An exposed phenylalanine, with three side chains of one binder helix resting on it, marked this site on the Gnk2-homologous domain of Arabidopsis thaliana cysteine-rich repeat secretory protein 38. The binder was a 76-residue miniprotein. All structures and binding outcomes here were computed, not measured.

Target: FENRFYLYNVKNVSDPSTFNSQTKALLTELTKKATTRDNQKLFATGEKNIGKNKLYGLVQCTRDLKSITCKACLNGIIGELPNCCDGKEGGRVVGGSCNFRYEIYPF

Starting binder: MRYGAKSEEEAEERLRNWLGGDFDEQYVFDSIGLSAEAIKAIELRWFQEYARLLIEDPELADRLAERIFREMVARQ

Folding the sequences together gives this model.
């Protein structure tokens, strides 16, 4: 298995189904932004309103990856959301070549 | 979103905000039983990668990130 570690905030959101889907949508969109041909840093941040909360997200790859490899890495760890972070106000999946983070506060 | 801090003070604020969640009551787990020391080393490396987005000088970015990281860990 790939070396990964996971963090989540212990606080639960009130509507996990909506929050989880919107978190995945944000991180997926940031993955597209990070892997465009104009993005030399393989990195993106963004935010999205979810009810009364604001969701902040970040995705990043190591600079040695090609865009297609970065996209594959990020999509892989985004798939871990149900395992790491179901219904949590914040979470991170950290691998050797890419990571993502989301919180309901700016970071 | 544009990256790069306008001052060292702004860079420190953003770096401390980055770490804020890591030192709260968070649950950490891993896929293969990484030691706490290994996890912190990986976290520092990624924190330094984030600092390099804020600060143009990579040596300064790494040193500032490491100083802040060690301060935050020591307060635990």
């Amino acid at each position: 298995f790939e070396n990964r570690f996971y963090l989540y905030n212990v606080k639960n959101v009130s509507d996990p189904s909506t929050f989880n889907s919107q978190t995945k949508a944000l991180l997926t969109e940031l993955t597209k932004k990070a892997t465009t041909r104009d993005n030399q840093k393989l990195f993106a941040t963004g935010e999205k309103n979810i009810g009364k909360n604001k969701l902040y997200g970040l995705v990043q790859c190591t600079r040695d990856l090609k865009s297609i490899t970065c996209k594959a890495c990020l999509n892989g760890i985004i798939g871990e959301l149900p395992n790491c972070c179901d219904g949590k106000e914040g979470g991170r999946v950290v691998g050797g070549s890419c990571n993502f983070r989301y919180e309901i506060y700016p970071f | 979103m544009r990256y790069g801090a306008k001052s060292e003070e702004e860079a420190e604020e953003r770096l401390r905000n980055w770490l804020g969640g890591d030192f709260d009551e968070q649950y950490v787990f891993d896929s293969i039983g990484l030691s706490a020391e290994a996890i912190k080393a990986i976290e520092l490396r990624w924190f330094q990668e984030y600092a390099r987005l804020l600060i143009e000088d990579p040596e300064l970015a790494d040193r500032l990130a490491e100083r802040i990281f060690r301060e935050m860990v020591a307060r635990q």

Each round modified the working design, meaning the best variant so far, and only improvements were carried forward. Substitutions always refer to the binder.

Round 1 combined E25I and I39M. Loop residue E25 had grazed target V10, while I39 in helix 2 rested on that phenylalanine, F5. Per the model, the pair probably impaired recognition. No reliable pose emerged, so contacts could not explain why.

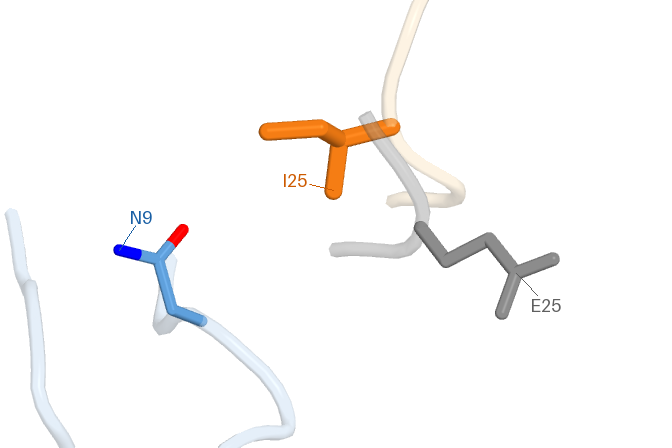
E25I near target N9, with the variant laid onto the earlier pose, the old side chain gray, the new one orange and the target blue. Throughout, dashed lines are the polar contacts of just the one model drawn; the text goes by what most predictions agree on, which may be fewer bonds.

Round 2 tried N17D and F29L. N17 had brushed target R101 and Y105 to F107; F29, in the binder's strand, had paired backbones with target Y6 and leaned on Y6 and Y8. The predicted interface was likely worse than the working design's. D17 had no stable partner, and L29 met target F5 and L7 in a shifted pose that pulled binder Y3 off target F43 and T45, a plausible cost.

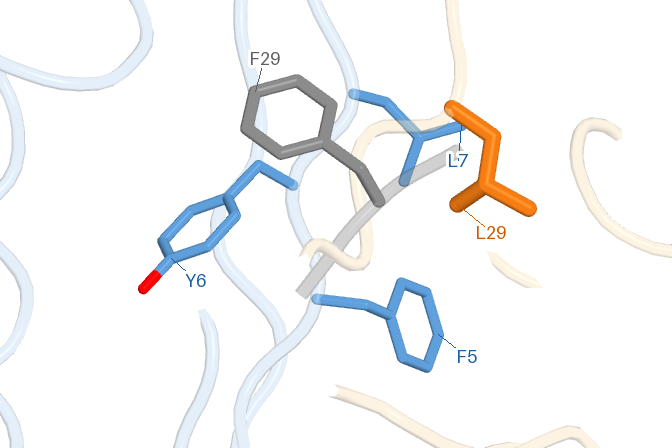
F29L beside target F5, Y6 and L7, with the old binder laid onto the new pose.

Round 3 brought W18L and Q26N. W18 in helix 1 had lain against target L58 and F107, and Q26 had skimmed target L7 to V10. Afterwards, the binder was predicted to bind about as tightly. L18 still reached target F107 and N26 bonded backbones with target V10, so the large indole appeared dispensable in this pairing.

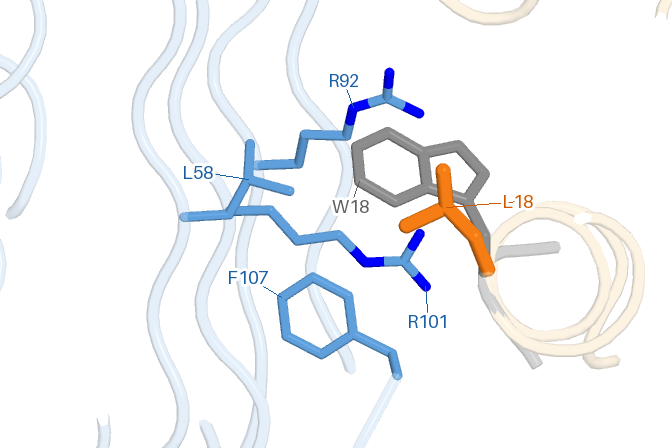
W18L among target L58, R92, R101 and F107.

Round 4 paired D30V with Y50N. D30 had lightly touched target F5 and Y6, while Y50 met target L58 and hydrogen-bonded to the F107 backbone. Modelled recognition probably stayed intact. V30 paired backbones with target Y6, perhaps compensating for N50, which only grazed target Q60.

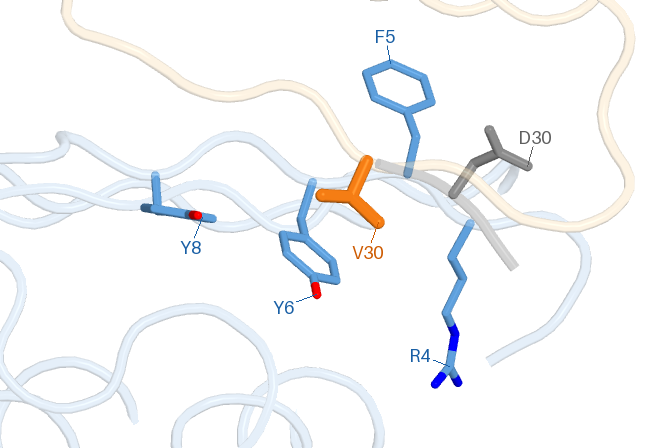
D30V alongside target R4, F5, Y6 and Y8.

Round 5 tested D22L and P58E. D22 in helix 1 had formed a salt bridge with target R92; P58 in helix 3 had no lasting contact. The computed interface was likely better, and both substitutions were kept. L22 nestled against target L7, R92 and R101, binder E43 took over the bridge to R92, and E58 approached target R63. Leucine may have suited the hydrocarbon stems of R92 and R101, though its contribution was not isolated.

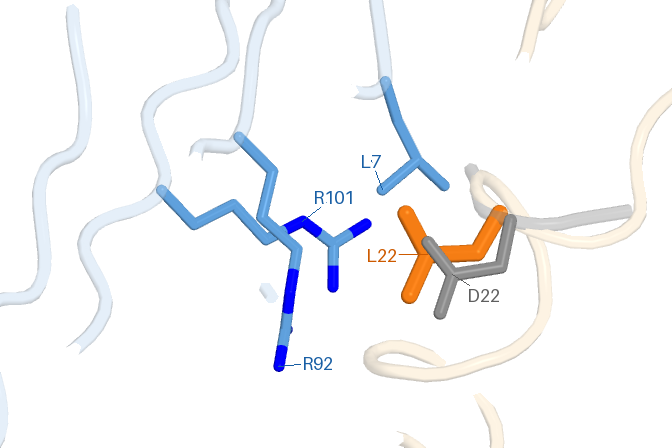
D22L with target L7, R92 and R101.

Round 6 introduced V28K and I39L. V28 had held target Y8 through backbone pairing and packing, and I39 had sat on target F5. Following these substitutions, binding was predicted to weaken. Both positions kept their partners and K28 added target V10, so the contacts left the decline unexplained.

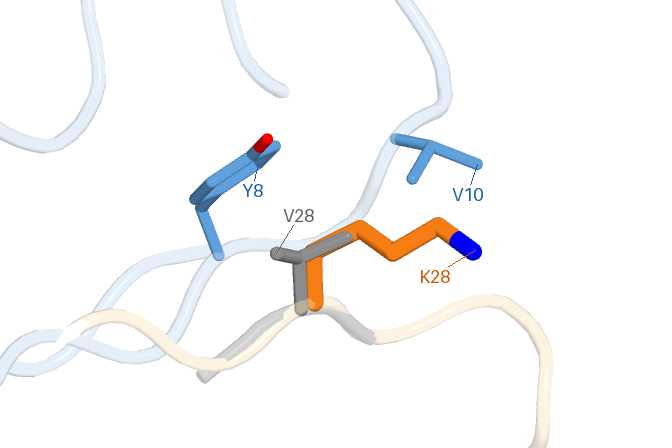
V28K next to target Y8 and V10.

Round 7 made F29A and I32E. By then F29 lay on target L7, and loop residue I32 just reached target R4. According to the model, recognition was probably unchanged. A29 skimmed target Y6 and L7, and E32 skimmed Y6, suggesting that neither original side chain carried much load.

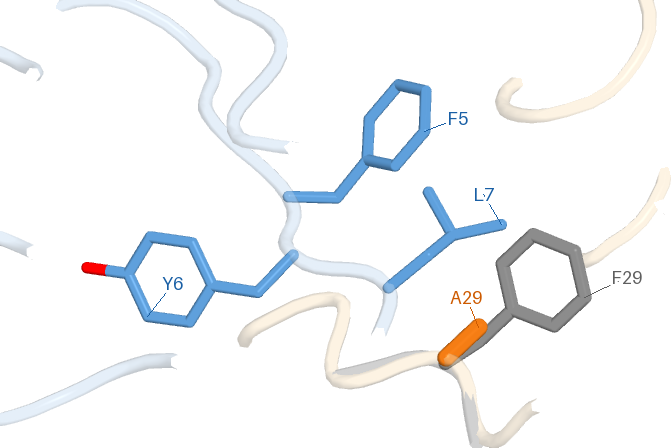
F29A facing target F5, Y6 and L7.

Round 8 put E43A and W46Q into helix 2. E43 had touched target F5 and bridged to R92. W46 had covered target Q60 to T62 and S97 to N99, with a hydrogen bond to the G95 backbone. The predicted interface was far better, and both entered the working design. A43 stayed on target F5, while Q46 fitted against target V94 and C98 and hydrogen-bonded to N99 and the backbones of G95 and G96. A slim amide, able to both donate and accept, probably satisfied this exposed backbone better than an indole, although alanine may have shared the credit.

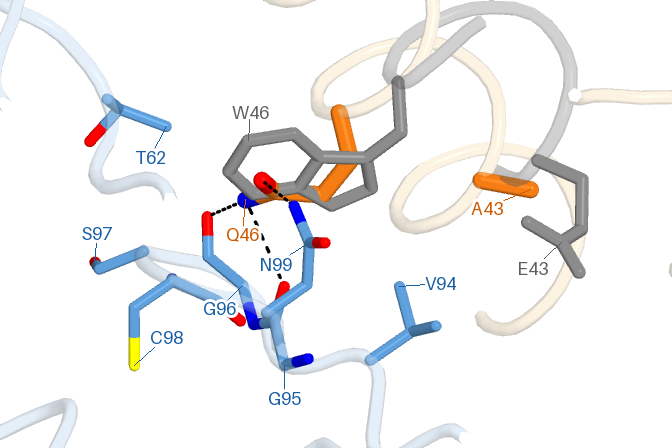
W46Q and E43A, with target T62 and V94 through N99.

Round 9 tried F29Y and L53V. F29 had contacted target F5 and L7, and L53 target K41 and F43. The resulting binder was expected to hold about as tightly. Y29 kept both partners and V53 kept F43, so these conservative changes apparently preserved enough packing.

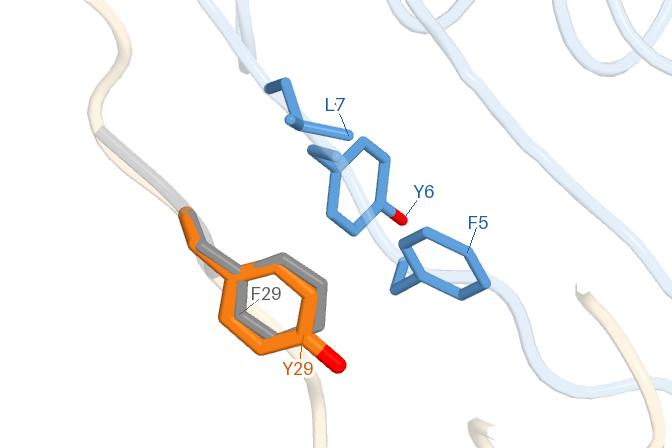
F29Y beside target F5, Y6 and L7.

Round 10 removed two hydroxyls with Y3F and Y50F. Y3 had rested on target F43, while Y50 by then only brushed target L58 and Q60. Per the model, recognition probably remained intact. Both rings kept those contacts, implying that the hydroxyls added little.

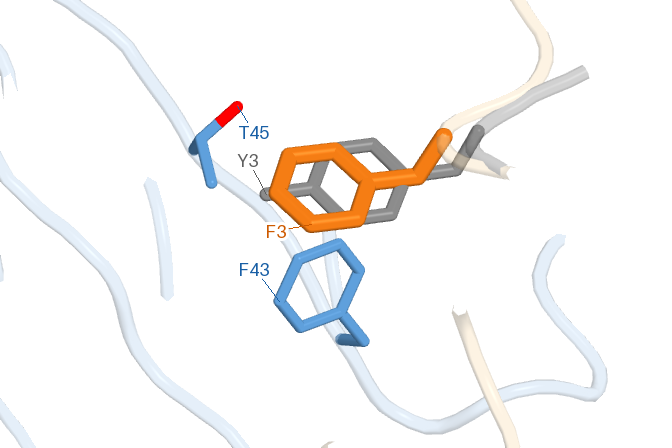
Y3F near target F43 and T45.

Round 11 combined A43V and R52K, at helix 2 positions lying against target F5 and R63 respectively. The computed interface was likely worse. Both contacts survived, but binder I42 lost target V94 and binder Y27 lost target L7. Branched valine, which suits helices less well than alanine, may have disturbed the fit.

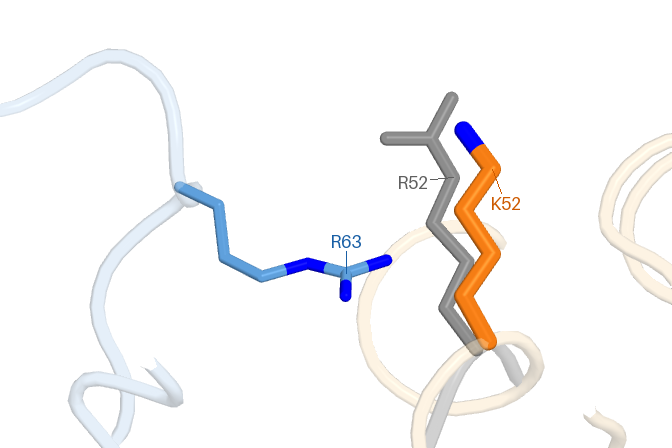
R52K with target R63.

Round 12 tested L22V and Q46G. L22 had leaned on target L7, and Q46 had bonded to target G95, G96 and N99. With these changes, predicted binding was far weaker. V22 hardly reached target L7 and R92, and G46 merely grazed target Q60 and N99. Lost hydrogen bonds and lost packing could both have contributed.

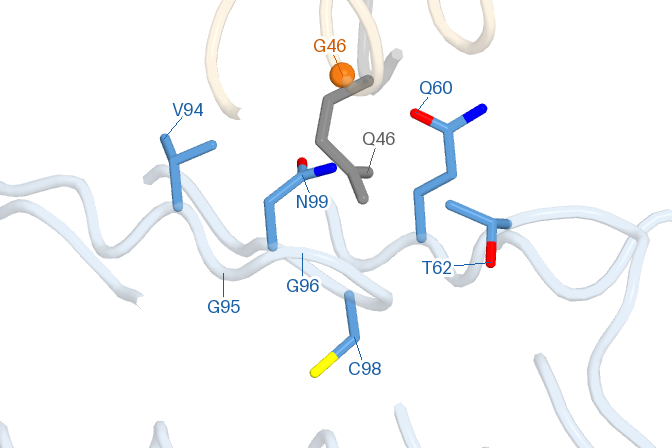
Q46G amid target Q60, V94, G95, G96, C98 and N99.

Round 13 brought N17Y and V28Y. N17 had skimmed target R101, and V28 had paired with target Y8. The model indicated that recognition was probably much impaired. Yet Y17 gained target Y105 and F107, and Y28 kept its pairing. The contacts gave no explanation, a reminder that touching more need not mean fitting better.

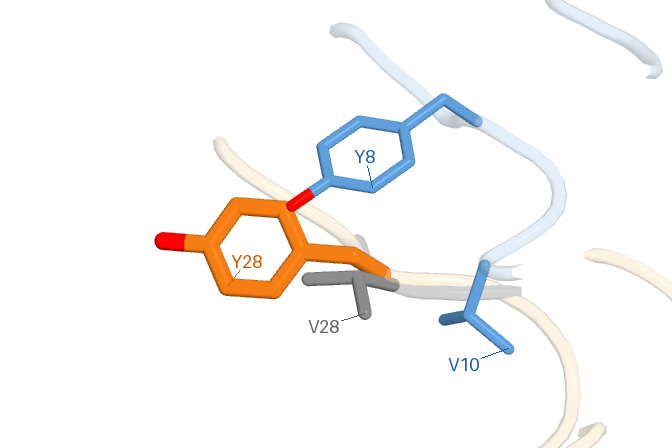
V28Y against target Y8 and V10.

Round 14 made M1D and A43F. M1 had brushed target K41, and A43 had sat on target F5. The modelled interface was likely poorer than the working design's. D1 remained peripheral, while the new ring spread over target F5, R92 and V94. Binder I42 again lost target V94, hinting at crowding.

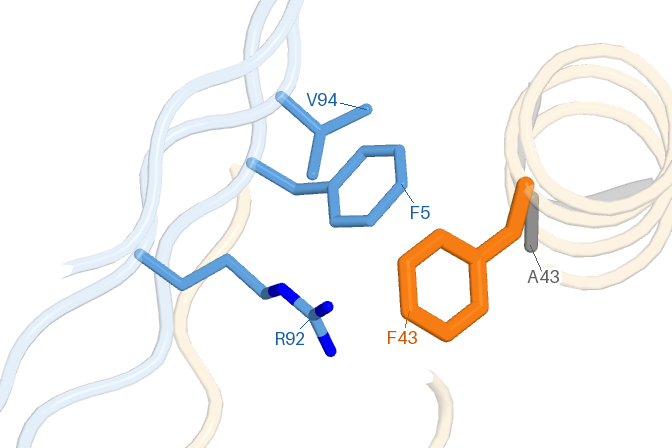
A43F with target F5, R92 and V94.

Round 15 paired Y27H with Q46L. Y27 had lain along target L7 to N9 and hydrogen-bonded to E103 and Y105; Q46 had engaged target G95, G96 and N99. Afterwards, the binder was predicted to bind far less tightly. H27 lost the Y105 bond, and L46 only packed against target N99. Leucine's side chain cannot hydrogen-bond, so polar losses at either position may have been responsible.

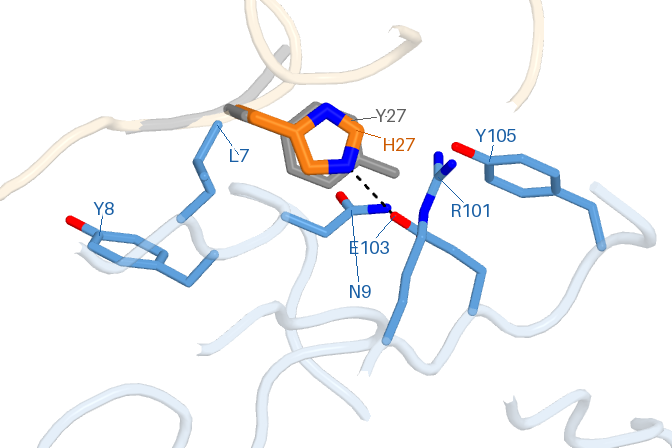
Y27H among target L7, Y8, N9, E103 and Y105.

Round 16 revisited L22V, now with Q46F, at the positions touching target L7 and the segment around G95. The computed interface was far worse. V22 retained L7 this time, and F46 covered target Q60, T62 and much of V94 to N99, but without hydrogen bonds. Broad packing apparently could not replace them, though a cost from valine remained possible.

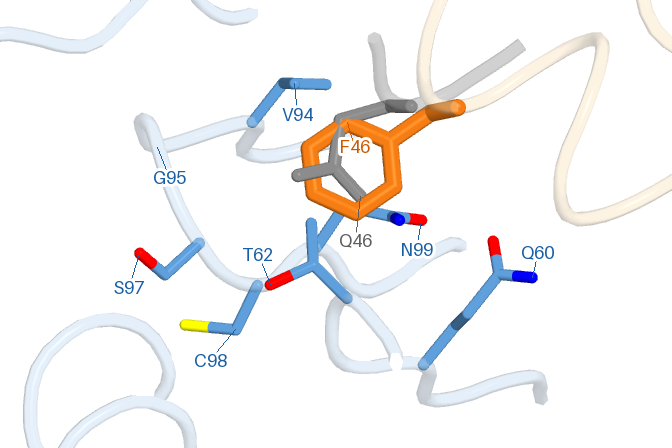
Q46F facing target Q60, T62, V94, G95 and S97 to N99.

Round 17 introduced G21P and V28R. G21 in helix 1 had grazed target L7 and R92, and V28 had paired with target Y8. Per the model, recognition probably improved, and both were kept. R28 preserved the pairing and added target V10. P21 made only light contact, but binder W18 gained packing on target R92 and binder L22 on target F5. Proline may have settled this stretch, though the two effects were not separated.

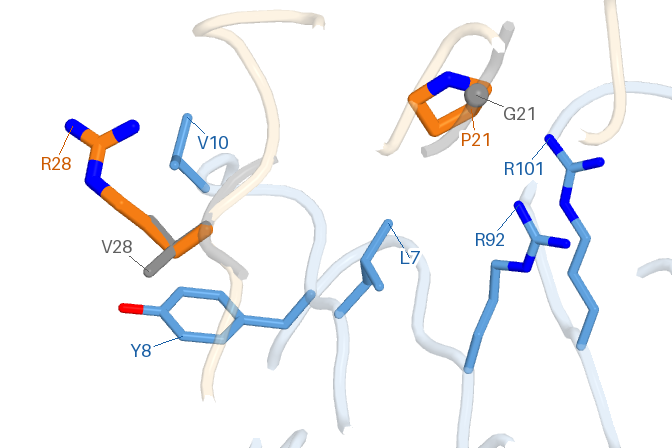
V28R and G21P, with target L7, Y8, V10, R92 and R101.

Round 18 tried A43K and E58R. A43 had rested on target F5, and E58 had formed a salt bridge with target R63. Following the pair, binding was predicted to be far weaker. K43 still touched F5, but binder L22 and I39 came off it, and R58 had no steady partner. Added positive charge near target R63 and R92 was a plausible cause, as was lysine's bulk.

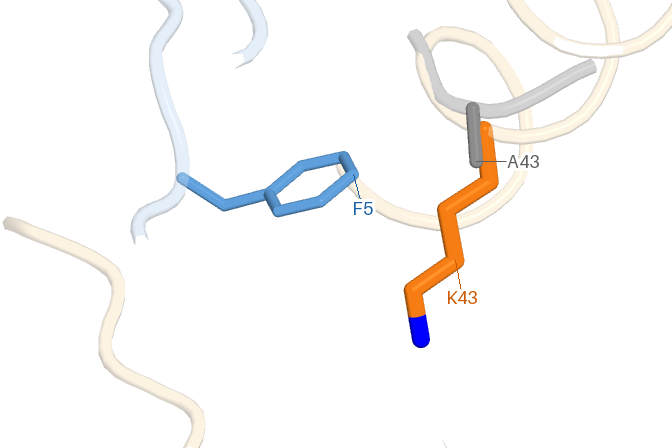
A43K beside target F5.

The best design overall came from round 17. It carried G21P, D22L, V28R, E43A, W46Q and P58E, and its confidently predicted interface ranked far above the start's.

Final binder: MRYGAKSEEEAEERLRNWLGPLFDEQYRFDSIGLSAEAIKAIALRQFQEYARLLIEDEELADRLAERIFREMVARQ

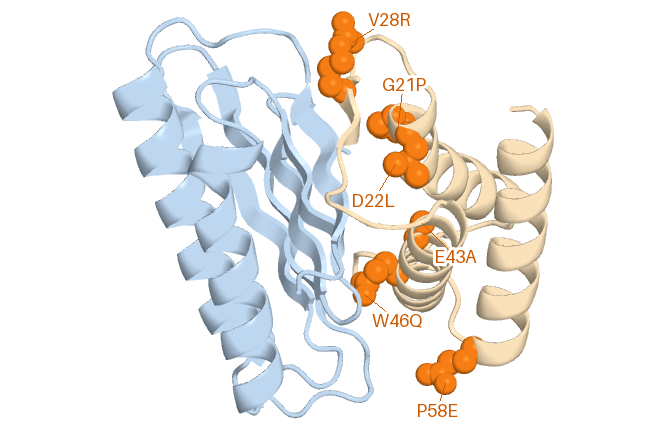
The final complex, with the target pale blue, the binder pale orange and side chains that differ from the start as orange spheres.

For this target, the predictions favored glutamine at binder position 46, hydrogen-bonding to target G95, G96 and N99, together with a small alanine at 43. Around target F5 they favored hydrophobic packing from binder L22, I39 and I42. The binder's strand paired with target Y8 and Y6 through positions 28 and 30, with arginine at 28 preferred alongside proline at 21, while binder Y27 bonded to target E103 and Y105. Acidic side chains at binder 49 and 58 complemented target R63.

Binder positions 3, 18, 32, 50 and 53 tolerated the changes tried. With the caveat that substitutions always came in pairs, the predictions argued against enlarging A43, placing glycine or a hydrophobic residue at 46, shortening L22, replacing I39 or Y27, and reversing the charge at 58.